# Swapping side chains on a nanobody against a bacterial HNH endonuclease

The starting design is a nanobody that sits across the strands of a bacterial HNH endonuclease.

Target: MGDGYNLQQLKAHILPLSNAGSWDVAVKEWSLVGIHEADEPEACPCGHFPIIEMCSIHNRVTGHSTEVGNICVKRFLGLRSDLIFTAIKRIRKDPDKSLNADAIAFFHERRVLNEWEYNFCQNTMRLRSLTSAQLGKRRDINRKVLAAIEKRGFQGPQ

Starting binder: QVQLQESGGGLVQPGGSLRLSCAASGGIFSFPQLSWVRQAPGEGREWVSSILLRYGVEFYADSVKGRFTIARDNVKNTLYLLMDSLKSDDTAVYYCAKPGPRSRIGDFGHWGQGTQVTVSS

The predicted pose of the binder on its target:
Amino acid sequence: MGDGYNLQQLKAHILPLSNAGSWDVAVKEWSLVGIHEADEPEACPCGHFPIIEMCSIHNRVTGHSTEVGNICVKRFLGLRSDLIFTAIKRIRKDPDKSLNADAIAFFHERRVLNEWEYNFCQNTMRLRSLTSAQLGKRRDINRKVLAAIEKRGFQGPQ
Amino acid sequence: QVQLQESGGGLVQPGGSLRLSCAASGGIFSFPQLSWVRQAPGEGREWVSSILLRYGVEFYADSVKGRFTIARDNVKNTLYLLMDSLKSDDTAVYYCAKPGPRSRIGDFGHWGQGTQVTVSS
């Protein structure tokens, strides 16, 4: 495996954007603040390519933000973007399935889900069956979440 | 060359309010992130607030949380910093900045000339 190389490349990218000089302290400055799927394969700062599942991370001390691939975010930063992408894969495969608790909280915090949708998801996620109306609403919510992360690249300025 | 222009600074009493503005050549929405940074006399630059435009999320340094609000106006293509409950510690030159890929807080890629905020005790 190339874990030593990928970690060193990630450190070379992240430490200059961090307040602390040591990795173990610096990583605690960073939090997951966004995810998206790249329109075209991208390179992770850790050296992995191709990457479609992109994570935006933010440093609460320095104010810097950057993008890192999903795998390296979990492995080297310990941030649980993997749980959110797992929920995405599940609802893409079967739009009748529920988001998980982590994804519901994440998309609500990011204002993808409004308060009603958030409460609906929390109240229905563990039900064995839904009414026809509830299932329709779940599918609408799942479609909205999928649209928020798919094919979202920055376009040039207006 | 990106040109950032800050305005709206001034002299204010403690507890007062100000609104800072930032305009960018070519518009502020061409950047994935915009930030407010400040520098007090004899000190390094301190990150104040950021907005990530892709996601519409806002971040604040602990020293300004609950008192400052970063905002944007899509029609006027302008970034704002709304500053309430100002304290003498907020006295600084305030800069609008876009990030560099591997910059520390004081080394954001580009910023303007700044606007002076003075909170007199």

The binder's CDR1 Gln33 hydrogen-bonds to target Gly63 and Ser65, and its CDR2 Tyr55 to target His36 and Ser56. Binder Trp47, Phe59 and Phe108 cover the target's His58 to His64 stretch. Numbering is sequential along each chain, not by antibody convention. All structures and binding changes here are computed, and none has been measured.

## Trial 1: p.Val57Ala, p.Ser103Gly

With p.Val57Ala and p.Ser103Gly, predicted binding drops. CDR2 Val57 only grazes target Arg110, and CDR3 Ser103 has no stable partner. The variant cannot be placed reliably, which those sparse contacts don't explain.

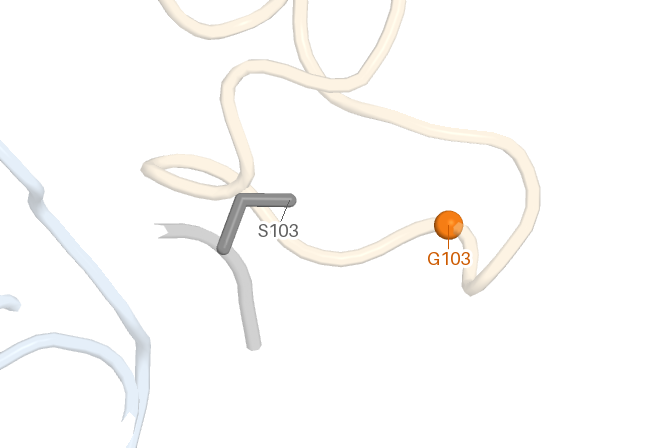
The p.Ser103Gly site, old binder overlaid on the new pose: old side chain gray, new orange, and no target residue (otherwise blue) in range. Only one of the repeated predictions is pictured each time, with dashes for its possible hydrogen bonds; the text counts only contacts that most of the models share.

## Trial 2: p.Gly26Asp, p.Arg102Leu

The p.Gly26Asp, p.Arg102Leu variant is expected to bind less tightly than the incumbent. Beforehand, CDR1 Gly26 makes no lasting contact and CDR3 Arg102 brushes target Leu17. The new pose is uncertain, as is the cause.

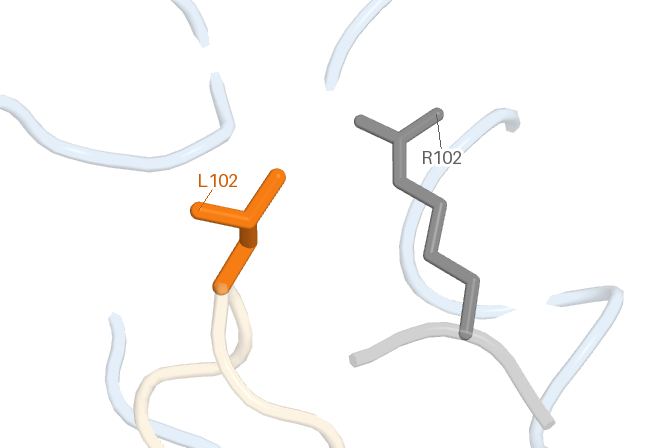
The p.Arg102Leu site, old binder overlaid on the new pose, with no target residue nearby.

## Trial 3: p.Ser50Thr, p.Tyr55Phe

Carrying p.Ser50Thr and p.Tyr55Phe in CDR2, the binder forms a weaker predicted interaction, with no dependable pose. Ser50 merely skims target Gly63, whereas Tyr55 hydrogen-bonds to target His36 and Ser56. Losing the tyrosine hydroxyl is the likelier cost.

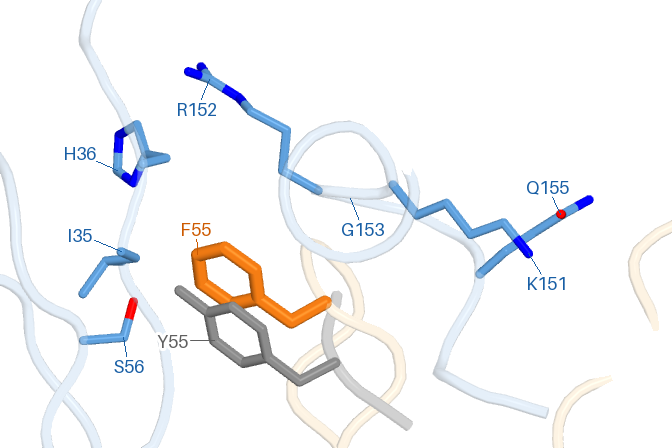
The p.Tyr55Phe site with target Ile35, His36 and Ser56.

## Trial 4: p.Leu52Lys, p.Pro101Thr

The p.Leu52Lys, p.Pro101Thr variant is modelled to associate less readily, and its placement is unclear. CDR2 Leu52 rests on target Ser65, while CDR3 Pro101 lacks a steady contact. Burying a charge or loosening the loop could be responsible.

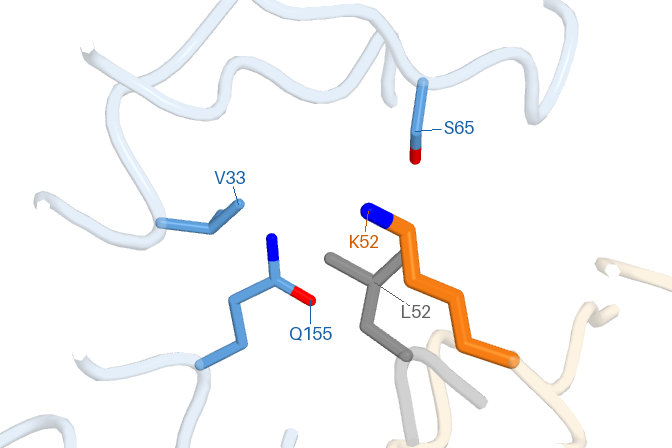
The p.Leu52Lys site with target Val33, Ser65 and Gln155.

## Trial 5: p.Gly56Asn, p.Phe108Trp

For p.Gly56Asn with p.Phe108Trp, the computed verdict is beneficial, and both carry forward. CDR3 Trp108 covers target Gly63 and His64 as phenylalanine did, perhaps more fully with its larger ring. CDR2 position 56 now grazes target Arg111, and binder Ile105 gains packing against target Asn19. Neither swap is isolated.

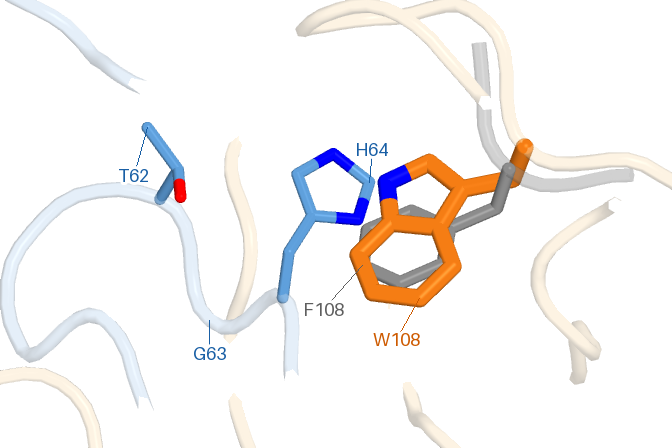
The p.Phe108Trp site with target Thr62, Gly63 and His64.

## Trial 6: p.Gln33Tyr, p.Ile105Leu

With p.Gln33Tyr and p.Ile105Leu, predicted binding falls and the pose becomes unreliable. CDR1 Gln33 hydrogen-bonds to the target backbone at Gly63 and Ser65, a geometry tyrosine may not reproduce. CDR3 Ile105 also has contacts at stake, with target Pro16, Asn19 and Thr62.

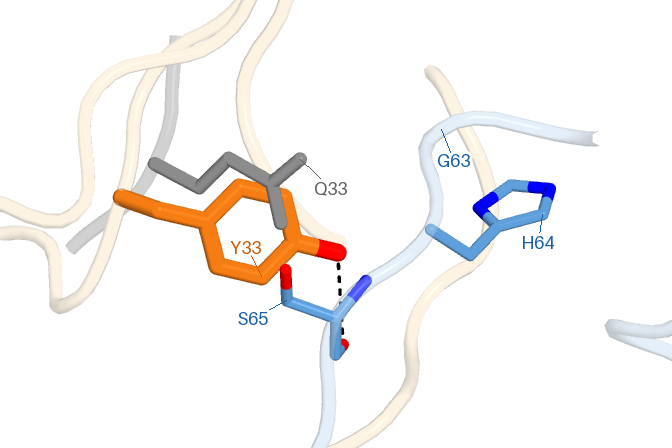
The p.Gln33Tyr site with target Gly63, His64 and Ser65.

## Trial 7: p.Phe29Met, p.Asn56Glu

The p.Phe29Met, p.Asn56Glu variant is expected to bind about as tightly as the incumbent, which stays. CDR1 Met29, like phenylalanine, only brushes target Phe154. CDR2 Glu56 turns a glancing contact with target Arg111 into a hydrogen bond, but uses its own backbone rather than its charge.

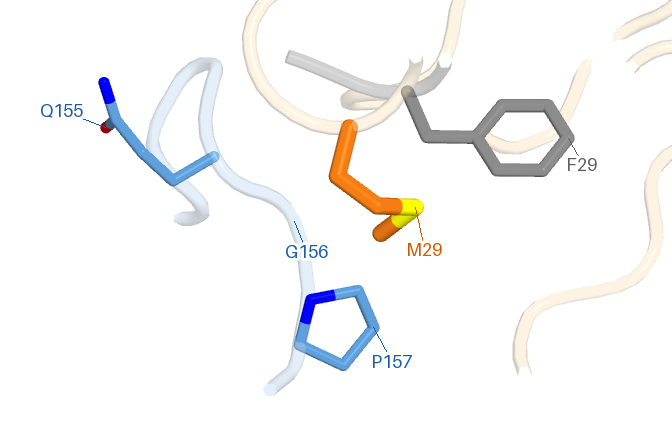
The p.Phe29Met site with target Gln155, Gly156 and Pro157.

## Trial 8: p.Pro32Leu, p.Val57Leu

Carrying p.Pro32Leu and p.Val57Leu, the binder forms a stronger predicted interaction and becomes the incumbent. CDR1 position 32 moves from target Phe154 onto Ser65, Thr66 and Glu67. CDR2 Leu57 packs against target Val33 and Arg110, where valine hardly reached Arg110. Binder Tyr55 gains a hydrogen bond to the target's Ile35 backbone.

Better strand coverage apparently outweighs the losses, which include a salt bridge from binder Glu58 to target Arg111.

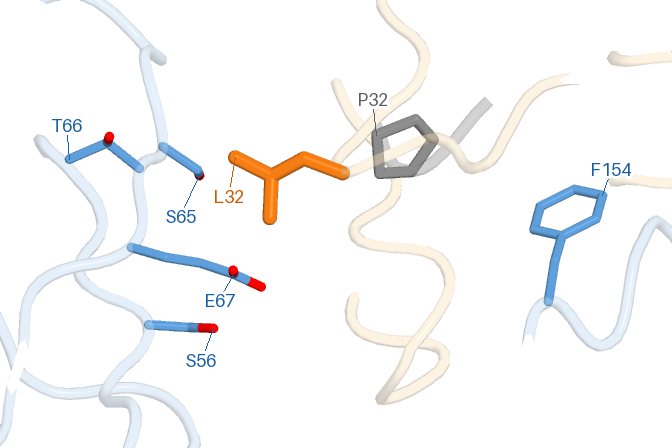
The p.Pro32Leu site with target Ser65, Thr66, Glu67 and Phe154.

## Trial 9: p.Pro99Arg, p.Pro101Arg

For p.Pro99Arg with p.Pro101Arg, the computed verdict is strongly detrimental. Neither CDR3 proline holds the target, and the variant has no trustworthy pose. Replacing rigid residues with like charges may unsettle the loop.

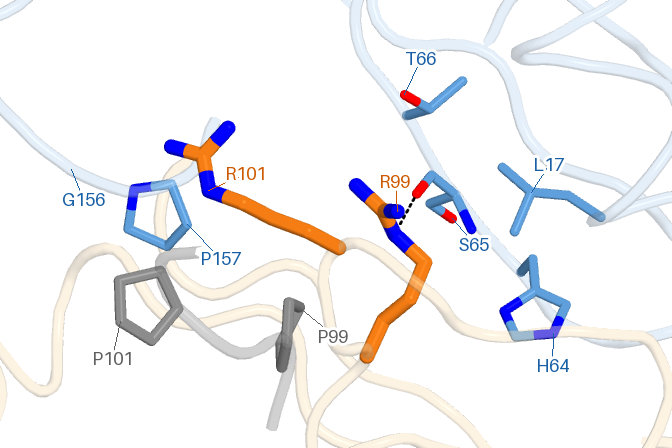
The p.Pro99Arg and p.Pro101Arg sites with target Leu17, His64, Ser65 and Thr66.

## Trial 10: p.Pro99Arg, p.Pro101Arg, p.Gly109Asp

With p.Pro99Arg, p.Pro101Arg and p.Gly109Asp in CDR3, predicted binding rises sharply, and all three are kept. Unlike the prolines, Arg99 lies against target Leu17 and hydrogen-bonds to the target's Ser65 backbone, while Arg101 forms salt bridges with target Glu42 and Glu67. Binder Arg54 gives up its bridge to that Glu67.

Asp109 has no steady target contact, yet it is the only difference from trial 9. It may balance the loop's charge or organize it so the arginines can engage.

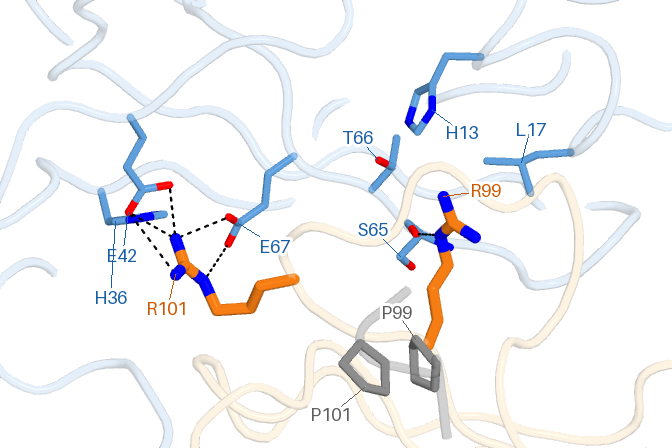
The p.Pro99Arg and p.Pro101Arg sites with target Leu17, Glu42, Ser65 and Glu67.

## Trial 11: p.Ile28Gly, p.Phe59Asn

The p.Ile28Gly, p.Phe59Asn variant is expected to bind far less tightly. CDR1 position 28 loses target Phe154, and CDR2 position 59 keeps target His58 but loses Val33. Both swaps remove hydrophobic surface, the probable cost.

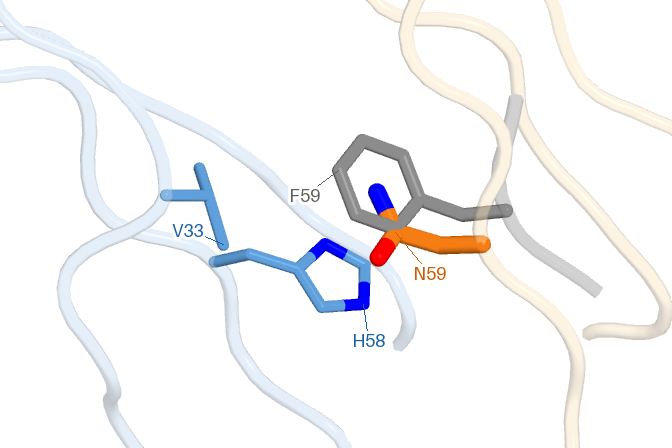
The p.Phe59Asn site with target Val33 and His58.

## Trial 12: p.Arg54Tyr, p.Gly106Met

Carrying p.Arg54Tyr and p.Gly106Met, the binder forms a much weaker predicted interaction and cannot be positioned with confidence. CDR2 Arg54 packs against and hydrogen-bonds to target His36, which tyrosine may not manage. CDR3 Gly106 skims target Pro16 and Leu17, where methionine might crowd.

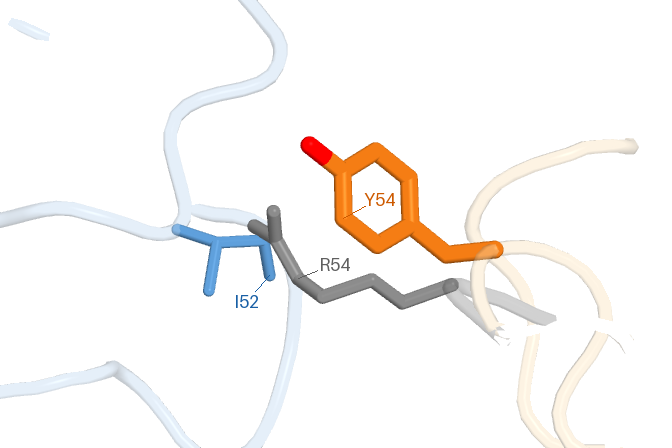
The p.Arg54Tyr site with target Ile52, old binder overlaid on the new pose.

## Trial 13: p.Arg99Lys, p.Arg104Phe

The p.Arg99Lys, p.Arg104Phe variant is modelled to associate less readily. In CDR3, Lys99 only grazes target Leu17 and loses arginine's bond to target Ser65. Phe104 keeps target Pro45 and adds His13, so suspicion falls on the lysine.

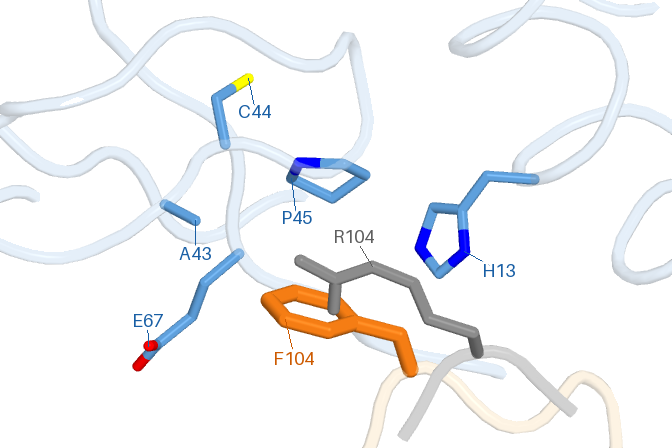
The p.Arg104Phe site with target His13 and Pro45.

## Trial 14: p.Leu53Gln, p.Arg54Gln

For p.Leu53Gln with p.Arg54Gln in CDR2, the computed verdict is strongly detrimental. Position 53 loses its light touch on target Phe154, and position 54 leaves target His36 for Lys151, Gly153 and Phe154. The pose shifts, pulling binder Leu32 off target Ser65 through Glu67. The new contacts seem a poor substitute for the strands.

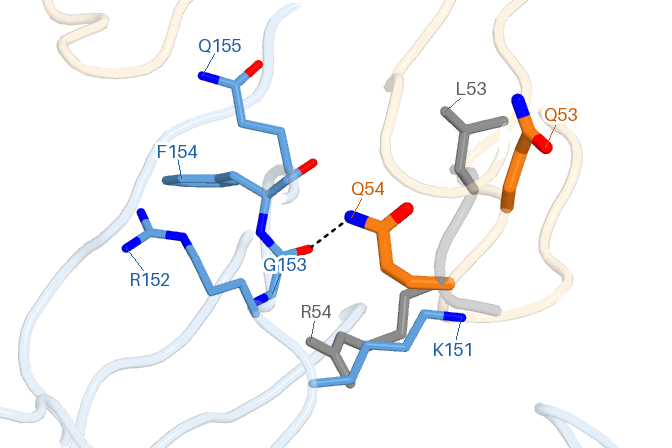
The p.Arg54Gln and p.Leu53Gln sites with target Lys151 through Gln155, old binder overlaid on the new pose.

## Trial 15: p.Phe29Ser, p.Leu57Ile, p.Arg104Tyr

With p.Phe29Ser, p.Leu57Ile and p.Arg104Tyr, predicted binding holds about steady, and the incumbent stays. CDR2 Ile57 preserves packing against target Val33 and Arg110. CDR1 position 29 releases target Phe154 and Pro157, and CDR3 position 104 releases target Pro45, suggesting those loop contacts are dispensable.

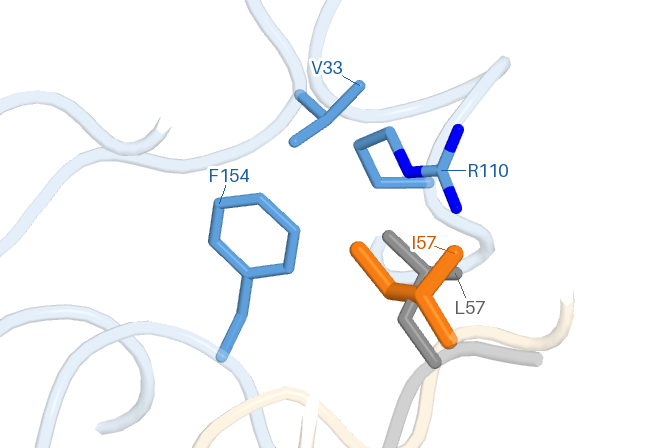
The p.Leu57Ile site with target Val33, Arg110 and Phe154.

## Trial 16: p.Phe29Ser, p.Gln33Arg, p.Arg104Ile

The p.Phe29Ser, p.Gln33Arg, p.Arg104Ile variant is expected to bind far less tightly, with no reliable pose. Binder positions 29 and 104 tolerate change in trial 15, which points toward CDR1 Gln33. Arginine probably cannot copy its amide's hydrogen bonds to target Gly63 and Ser65.

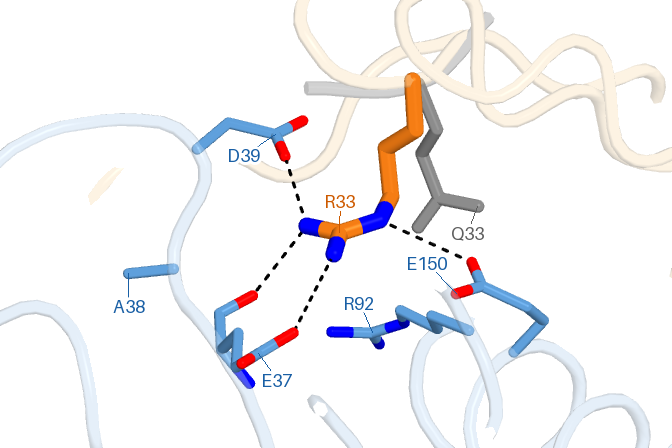
The p.Gln33Arg site with target Glu37, Asp39 and Glu150, old binder overlaid on the new pose.

## Trial 17: p.Arg101Val, p.Trp108Leu

Carrying p.Arg101Val and p.Trp108Leu in CDR3, the binder forms a much weaker predicted interaction of uncertain geometry. Valine cannot form arginine's salt bridges with target Glu42 and Glu67, and leucine offers target Gly63 and His64 no flat ring. Either loss could matter.

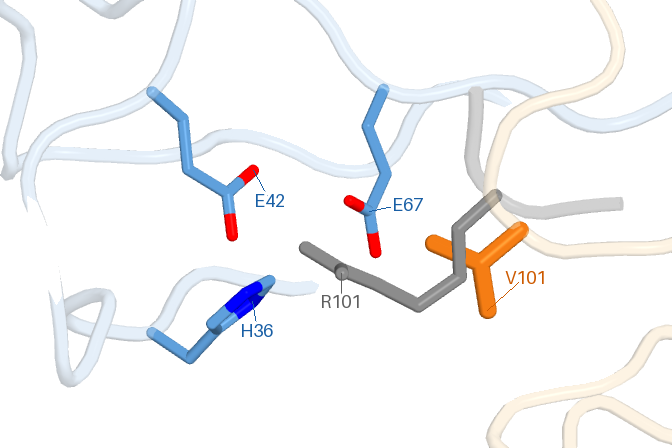
The p.Arg101Val site with target His36, Glu42 and Glu67.

## Trial 18: p.Arg99Phe, p.Arg102His

The p.Arg99Phe, p.Arg102His variant is modelled to associate about as readily as the incumbent, which stays. In CDR3, His102 replaces a salt bridge to target Glu42 with a hydrogen bond. Phe99 loses the bond to target Ser65 but lies against Leu17 and Thr66, so packing may matter more than charge here.

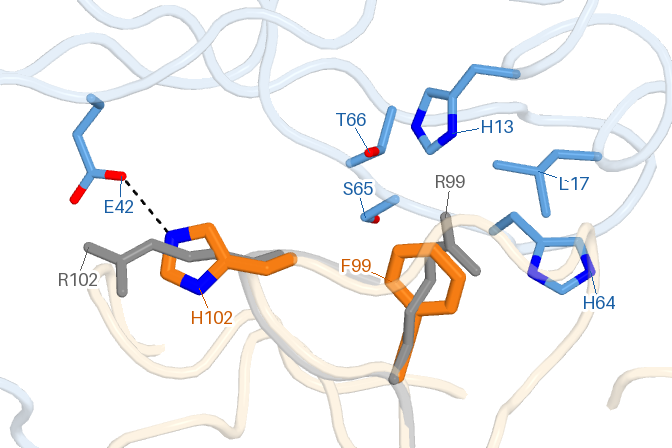
The p.Arg99Phe and p.Arg102His sites with target Leu17, Glu42 and Thr66.

## The final design and what the target wants

The best design comes from trial 10 and is predicted to bind far better than the start. It carries p.Pro32Leu, p.Gly56Asn, p.Val57Leu, p.Pro99Arg, p.Pro101Arg, p.Phe108Trp and p.Gly109Asp.

Final binder: QVQLQESGGGLVQPGGSLRLSCAASGGIFSFLQLSWVRQAPGEGREWVSSILLRYNLEFYADSVKGRFTIARDNVKNTLYLLMDSLKSDDTAVYYCAKRGRRSRIGDWDHWGQGTQVTVSS

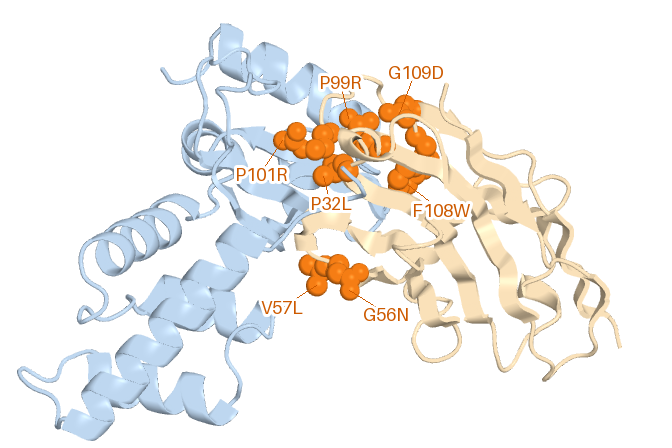
The final complex, target pale blue and binder pale orange, with side chains that differ from the start as orange spheres.

The predictions favor hydrogen bonds to the target's strands from binder Gln33, Arg54 and Tyr55. Around these, they favor aliphatic side chains at binder positions 28, 32 and 57, and aromatic rings at 47, 59 and 108. In CDR3, they favor a large side chain at 99 against target Leu17, and Arg101 facing target Glu42 and Glu67, with binder Asp109 in support. Binder positions 29 and 104 look permissive.

Since the swaps come in groups, most individual roles are inferred. On that basis, the predictions argue against enlarging binder Gln33, replacing Arg54, removing the Tyr55 hydroxyl, stripping hydrophobic cover from the strands, or adding the arginines at 99 and 101 without Asp109.